Minibinder design against an HD domain-containing protein

The site on this HD domain-containing protein posed a problem of mixed chemistry. Hydrophobic side chains lay among acidic, basic and amide groups, spread over helices and loops, so a binder had to cover the greasy parts while leaving the polar ones a partner or access to water. The structures and the effects on binding reported here all came from computation, and none was measured.

Target sequence: MITHEEALDLLKKHGIEGFVLKHVLRVNQIAVYLAKKLKEKGESVNVELTDIASLLHDIGKKLADSTPMNHIDAGVKILNDEGMKEIGEVIKKHSINAIVEEDKIPTTWEEKLIFYADRRVIEDKIASLDERITDLKTRYPDIEKFLGEAVPKIKKLEETIFNILDISKDLTELKND

Starting binder, 64 residues: MMTKEEYAEETLKEILEAKSAEEIVKIILRRFPLDDPALADLLRKLRKENPEAFKSFDEYFEKR

Here is the predicted structure of the unmutated complex.
């Protein structure tokens, strides 16, 4: 598996910069923090896979601007072309749609944490799940009806994580700068 | 390579051939992340060109 620094170089190679880069770094911070805490509680969590996959989860954003592929499919294509199919399998499950699609539901801790951490970030700042959902409805009002099935499932995932961890959902130990 | 516009037209064609609101919803969810600007564009086109399909969404989600 490539290193954290090699993953940062790969993001640069594929045009990930600015706010997208800041976003993935924030998602990475949350995902790795939770992965380490879950591992301390005895859960089977691959922290290295969580680190690399969370960094790379939006690697397809630039390619998606110029093709019919959505950013997730574009990211999976990039990762397959780079010989990282395992990471591609993790990131293909990070969209909101995945929590309601039977064949894409996050099942491993790595998949669950990247999915969840992405829902705790607005742009480059840590946000509550409720703030993130409100932001989505404001920016994309036509999707509100589609969220009705997904939101309860995302909240259940949050409860599962934080019942194990016994820490604040506010993520008060993480800097929001 | 297919353009974004050609892909949107293929998606609309598949939606028009669908036999139920459930099938339309599944097509949309499989093709687009919910926060994809292309989905917003598609839903705008669908509302304008085939409002009966869009009305079916309201009925589908109200039953759930």
């Amino acid at each position: 598996m490539i290193t954290h620094e090699e993953a940062l170089d790969l993001l640069k190679k594929h045009g990930i910069e600015g706010f997208v880069l800041k976003h993935v770094l924030r998602v990475n911070q949350i995902a790795v923090y939770l992965a380490k805490k879950l591992k301390e509680k005895g859960e089977s969590v691959n922290v290295e896979l969580t680190d690399i996959a969370s960094l790379l989860h939006d690697i397809g954003k630039k390619l998606a601007d110029s093709t019919p592929m959505n950013h997730i499919d574009a990211g999976v294509k990039i990762l397959n072309d780079e010989g990282m199919k395992e990471i591609g399998e993790v990131i293909k499950k990070h969209s909101i749609n995945a929590i309601v699609e039977e064949d894409k539901i996050p099942t491993t801790w790595e998949e669950k944490l990247i999915f969840y951490a992405d829902r705790r970030v607005i742009e480059d700042k840590i946000a509550s799940l409720d703030e993130r959902i409100t932001d989505l409805k404001t920016r994309y009002p036509d999707i509100e009806k589609f969220l009705g099935e997904a939101v309860p499932k995302i909240k259940k995932l949050e409860e599962t994580i934080f019942n194990i961890l016994d820490i604040s959902k506010d993520l008060t130990e993480l800097k929001n700068d | 390579m297919m353009t974004k516009e050609e892909y949107a037209e293929e998606t609309l064609k598949e939606i028009l051939e669908a036999k139920s609101a459930e099938e339309i919803v599944k097509i949309i969810l499989r093709r687009f992340p919910l926060d994809d600007p292309a989905l917003a564009d598609l839903l705008r086109k669908l509302r304008k060109e085939n409002p009966e399909a869009f009305k079916s969404f309201d009925e589908y989600f109200e039953k759930r």

In the starting model, the binder's first helix met the target around Thr67 and Pro68. Its second helix and the following loop ran past target Asn70, Asn97 and Tyr140, while its third and fourth helices faced target Asp142, Lys145 and Phe146. Each variant was made from the running best and compared with it.

Variant 1. Proline was put in place of Phe61, a residue of the binder's fourth helix that packed against target Lys145 and Phe146. After this mutation, the binder was predicted to hold the target more loosely than the starting design, which remained the running best. No reliable bound arrangement emerged. Proline removes the aromatic ring and lacks the backbone NH that a helix needs, and either loss could have mattered.

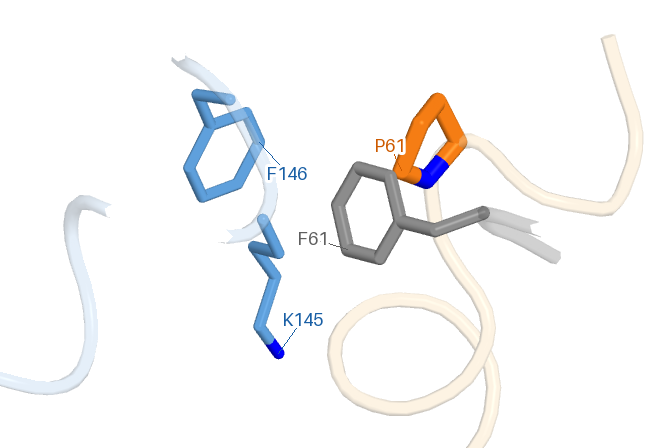
Proline in place of Phe61 near target Lys145 and Phe146, with the old side chain in gray, the new one in orange and target residues in blue. In every panel, a dashed line is a polar contact in that particular model; the description keeps to bonds found in a majority of the models.

Variant 2. Phenylalanine went in place of Tyr7, which rested on target Pro68 from the first helix, and arginine in place of Lys63, a fourth-helix residue with no lasting target contact. The model estimated that the pair boosted binding greatly, and this became the running best. Phe7 still lay on Pro68, and Arg63 found no steady partner. Elsewhere, binder Glu62 gained packing and a salt bridge with target Lys145, binder Leu34 traded target Ile96 for Ile143, and binder Ile28 left target Phe146. A ring without a hydroxyl may suit the nonpolar proline, but neither mutation was tested alone.

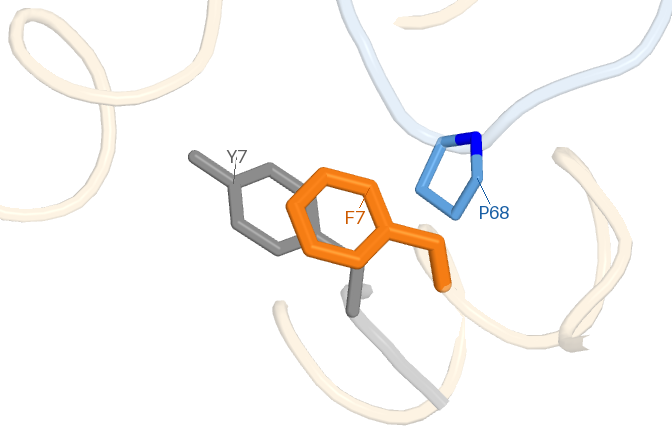
Phenylalanine in place of Tyr7, with target Pro68.

Variant 3. Tyrosine was placed at both Phe32 and Phe57. The first, in the binder's central loop, hydrogen-bonded through its backbone to target Asn97; the second, in the fourth helix, only grazed target Asp142. Predicted binding deteriorated sharply, and both mutations were dropped. The model could not place this binder with confidence. An added hydroxyl is costly if buried without a partner, which may have happened at either position.

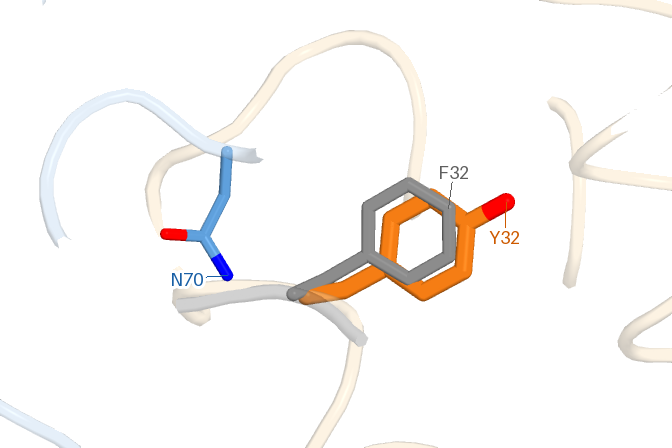
Tyrosine in place of Phe32, with target Asn70.

Variant 4. Arginine went in place of Leu29, a second-helix residue that packed on target Asn97 and Glu101 and made a backbone hydrogen bond to Asn97. The substitution reduced computed affinity and was not kept. Arg29 retained the Asn97 contacts, packed on target Val100 instead of Glu101, and formed a salt bridge with target Glu149. However, binder Leu34 lost its backbone bond to Asn97 and its packing on target Ile143. The longer side chain may have shifted the neighboring loop at a cost the salt bridge could not repay.

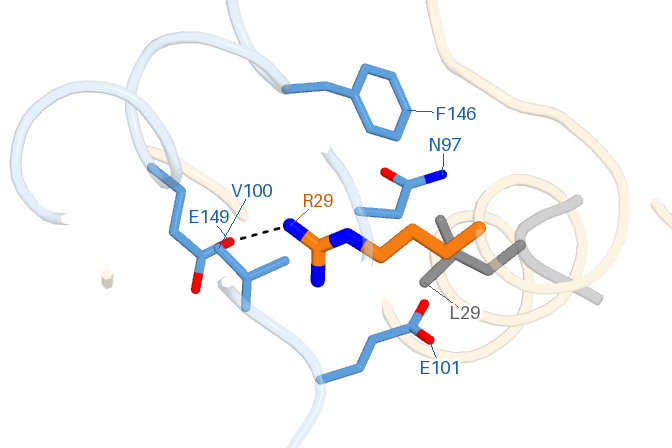
Arginine in place of Leu29, with target Asn97, Val100, Glu101, Phe146 and Glu149.

Variant 5. Glutamate was put in place of Lys4, which reached from the first helix to hydrogen-bond with the backbone of target Ala64. The mutation was expected to make the binder bind far worse, so lysine stayed. No dependable complex was obtained. Lysine can donate hydrogen bonds to backbone carbonyls, whereas glutamate cannot, and its negative charge would probably be unwelcome near target Asp65.

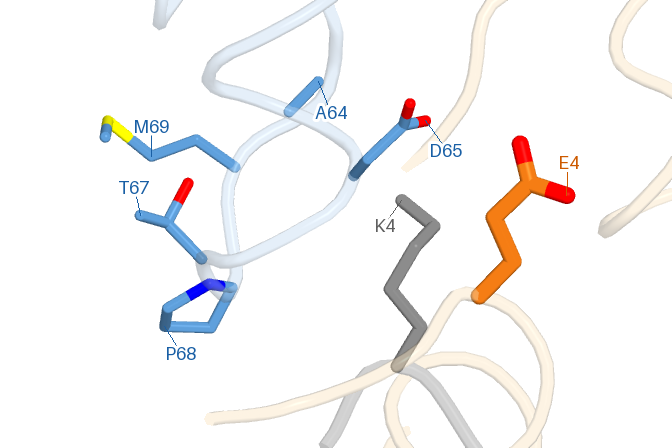
Glutamate in place of Lys4, with target Ala64, Asp65, Thr67, Pro68 and Met69.

Variant 6. This variant had phenylalanine in place of Leu29, the residue against target Asn97 and Glu101, and tyrosine in place of Phe54, which packed on target Asp142 from the fourth helix. With both changes, the binder was modelled as gripping much more loosely than the running best, and neither was retained. Its position on the target was left uncertain. A rigid ring may have been too bulky at position 29, although the two effects could not be separated.

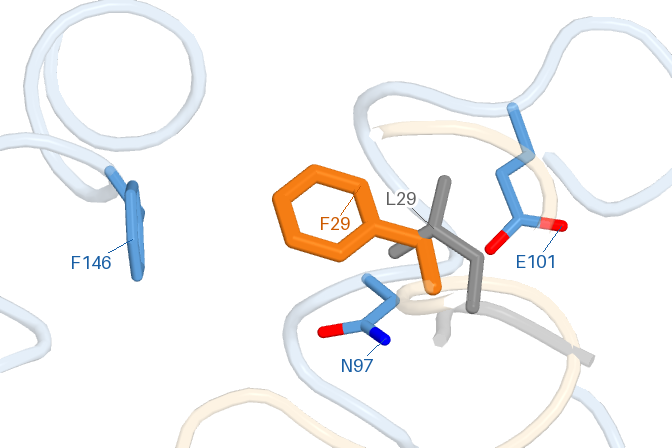
Phenylalanine in place of Leu29, with target Asn97, Glu101 and Phe146.

Variant 7. Valine went in place of Phe61, which lay on target Lys145 and Phe146, and asparagine in place of the terminal Arg64, which hydrogen-bonded to the backbone of target Val100 and formed a salt bridge with Glu149. The model estimated that binding was greatly diminished, and the pair was discarded. There was no trustworthy structure to inspect. Valine offers less packing surface than a ring, and asparagine lacks arginine's reach and charge, so both may have contributed.

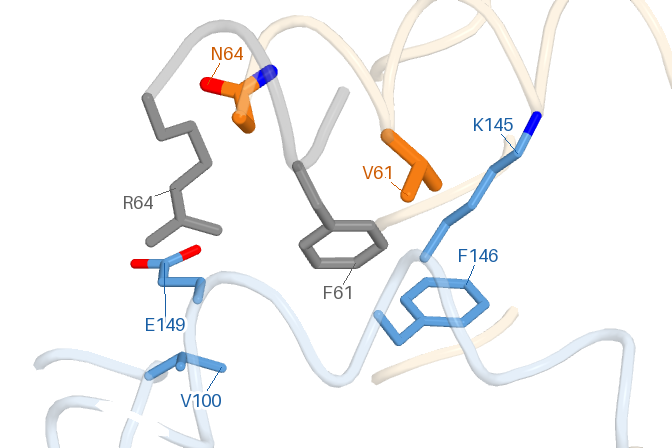
Valine in place of Phe61 and asparagine in place of Arg64, with target Val100, Lys145, Phe146 and Glu149.

Variant 8. Leucine was put in place of Phe32, the loop residue whose backbone bonded to target Asn97. Predicted binding fell far below that of the running best, so phenylalanine stayed. The backbone bond survived, and binder Asp35 gained a salt bridge with target Arg119, but binder Lys4 lost its bond to target Ala64. These contacts hardly explained so large a drop. Since tyrosine here had also been part of a poorer variant, the plain phenyl ring may have supported the binder's own shape.

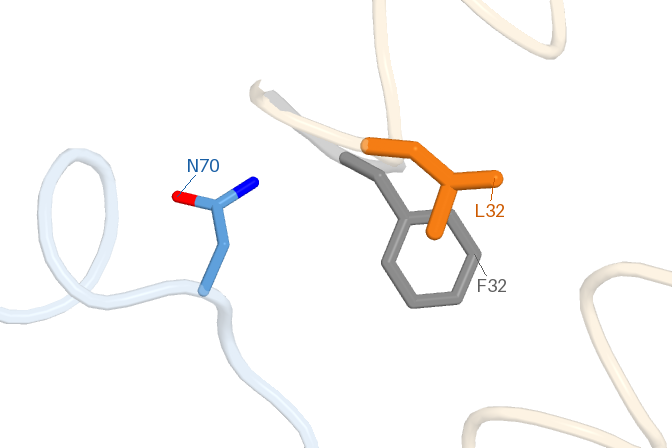
Leucine in place of Phe32, with target Asn70.

Variant 9. Tyrosine went in place of Leu29, again at the contact with target Asn97 and Glu101. The substitution lowered predicted affinity and was set aside. Tyr29 kept the old contacts, added packing on target Val100 and Phe146, and hydrogen-bonded to Glu149. Meanwhile, binder Leu34 moved from target Ile143 to Ile96, and binder Glu62 lost its hold on target Lys145. All three replacements at position 29 were larger than leucine, suggesting that extra bulk here disturbed the fit elsewhere.

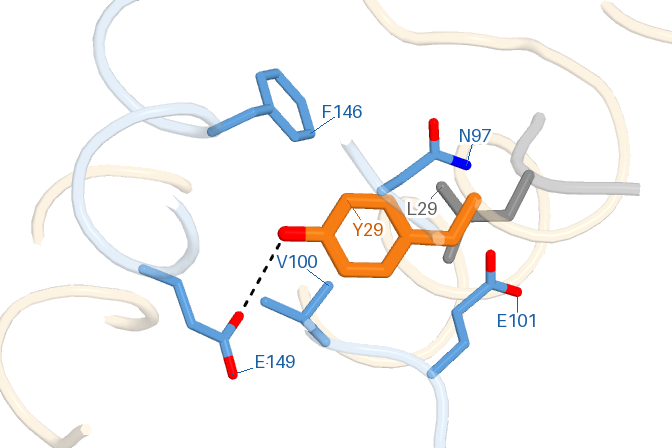
Tyrosine in place of Leu29, with target Asn97, Val100, Glu101, Phe146 and Glu149.

Variant 10. Glutamate was put in place of Asp35, a loop residue that packed on target Ile96 and Tyr140 and made a backbone hydrogen bond to Tyr140. The change was computed to make the binder bind worse, and aspartate was retained. Glu35 preserved those contacts, reached target Leu136, and formed salt bridges with target Arg119 and Arg132. It also came close to target Asp118. Repulsion from that like charge, together with the cost of stripping water from a carboxylate, may have outweighed the new pairings.

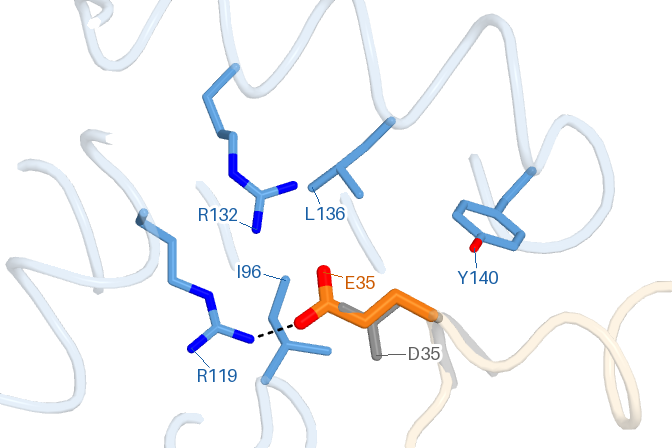
Glutamate in place of Asp35, with target Ile96, Arg119, Arg132, Leu136 and Tyr140.

Variant 11. Leucine went in place of Asp36, a loop residue that only brushed target Asn70 and Tyr140. Afterwards, the binder's predicted hold was far looser than that of the running best, which was left unchanged. The model settled on no convincing placement. Such light contacts did not account for the loss, but aspartate often stabilizes a turn or the start of a helix through hydrogen bonds that leucine cannot make.

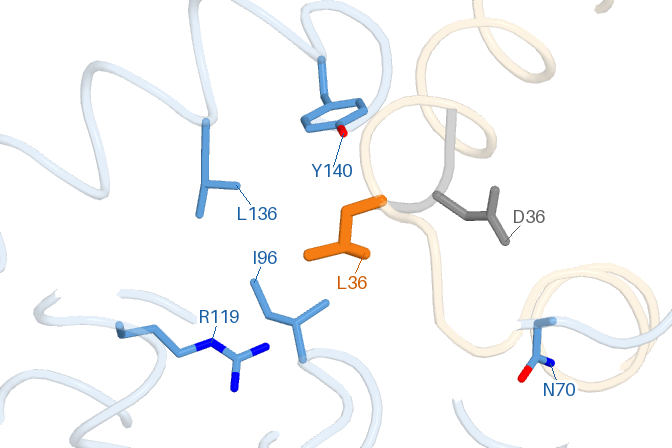
Leucine in place of Asp36, laid onto the earlier design's pose, with target Asn70, Ile96, Arg119, Leu136 and Tyr140.

Variant 12. Alanine went in place of Met2, which skimmed target Pro68 from the binder's N-terminus, and tyrosine in place of Phe54, which packed on target Asp142. The model estimated that binding declined, so neither was carried forward. Ala2 made no steady contact. Tyr54 kept its packing and added a hydrogen bond to Asp142, while binder Asp58 gained a salt bridge with target Lys145. These gains left the decline unexplained, and it could not be assigned to either mutation.

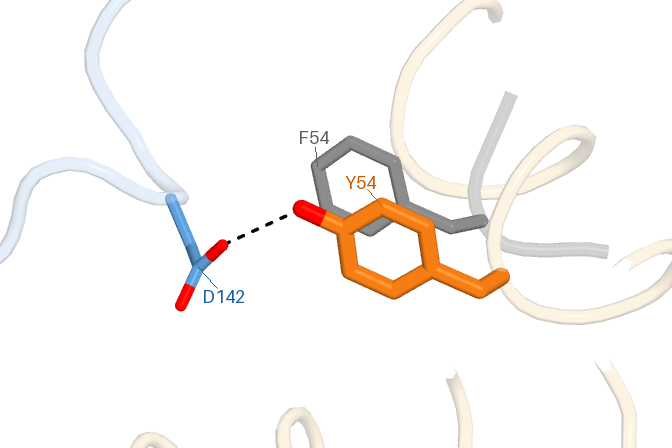
Tyrosine in place of Phe54, with target Asp142.

Variant 13. Serine was put in place of Pro33, which sat in the central loop against target Asn70 and Ile72. Computed binding deteriorated steeply, and proline stayed. No credible bound structure resulted. Serine is more polar and more flexible, so it probably gave up both nonpolar packing and the restraint that proline placed on the loop.

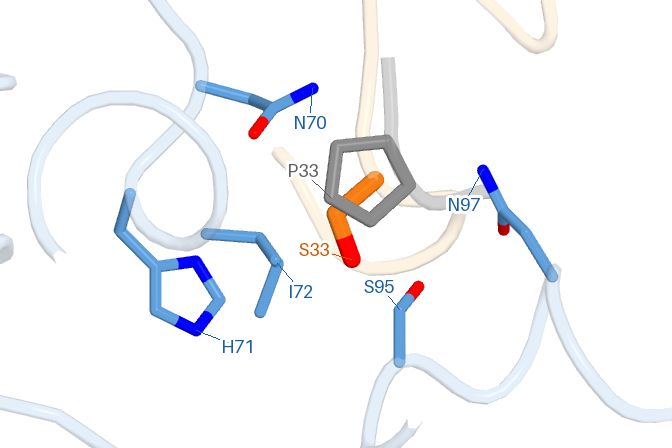
Serine in place of Pro33, with target Asn70, His71, Ile72, Ser95 and Asn97.

Variant 14. Lysine went in place of Arg44, a third-helix residue in only marginal contact with target Asp142. The substitution enhanced predicted affinity, and the variant became the running best. Lys44 kept the positive charge and touched Asp142 just as lightly. No contact was gained or lost, so the interface offered no clear reason for the improvement.

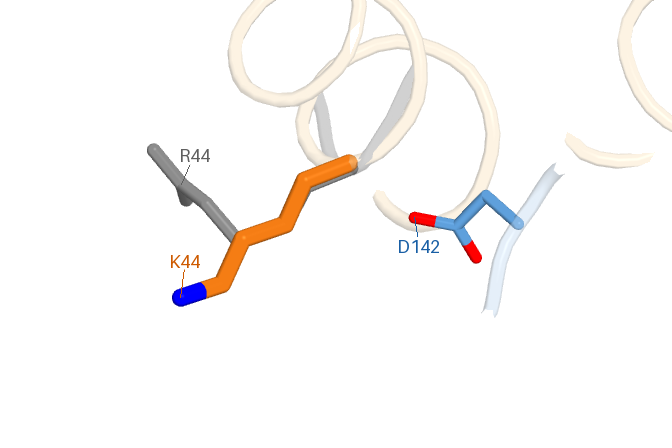
Lysine in place of Arg44, with target Asp142.

Variant 15. Valine was put in place of Pro33, the loop residue packed on target Asn70 and Ile72. This was predicted to make the binder bind much worse, and it was not kept. Val33 maintained both contacts and added target Ser95, but binder Lys4 lost its backbone bonds to target Ala64 and Thr67 and its packing on Thr67. With serine also disfavored, proline's rigidity seemed to matter more than nonpolar contact alone.

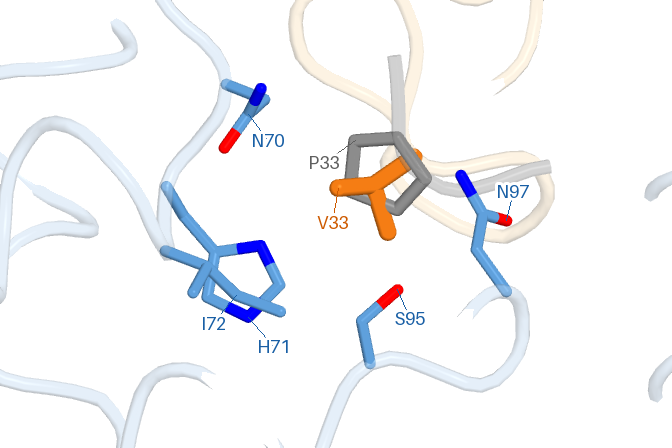
Valine in place of Pro33, with target Asn70, His71, Ile72, Ser95 and Asn97.

The best design overall was variant 14, carrying phenylalanine in place of Tyr7, lysine in place of Arg44 and arginine in place of Lys63. It was predicted to bind far better than the starting design, through a confidently modelled interface.

Final binder: MMTKEEFAEETLKEILEAKSAEEIVKIILRRFPLDDPALADLLKKLRKENPEAFKSFDEYFERR

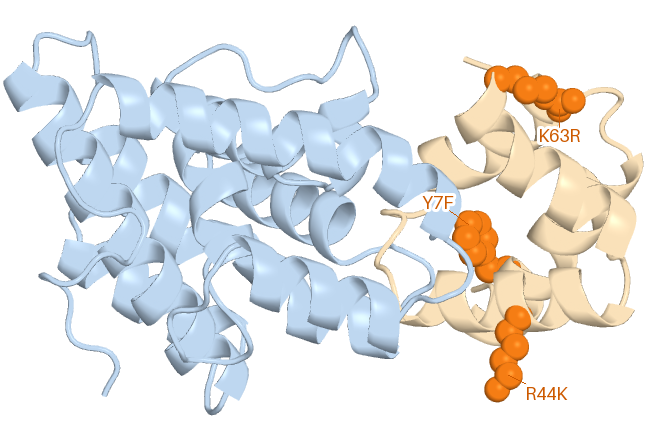
The final complex, with the target in pale blue, the binder in pale orange and side chains that differ from the start as orange spheres.

For this target, the predictions favored a firmly shaped central segment, with the backbone of binder Leu29, Phe32 and Leu34 bonding to target Asn97, that of Arg31 to Asn70, and that of Asp35 to Tyr140. The preferred side chains were leucine at 29, phenylalanine at 32, proline at 33 and short acids at 35 and 36, while Leu34 covered target Ile143 and Phe146. On one flank, the favored design offered a positively charged donor, Lys4, to the backbone of target Ala64 and Thr67, and a ring, Phe7, to Pro68. On the other, it laid Phe61 on target Lys145 and Phe146, and paired binder Arg47, Glu62 and Arg64 with target Asp142, Lys145 and Glu149, respectively.

The predictions argued against an acid at binder position 4, extra bulk at 29, loss of the ring at 61, and changes to the loop at 32, 33, 35 or 36. An added salt bridge or hydrogen bond was not enough to improve computed binding, particularly when established contacts were lost in exchange.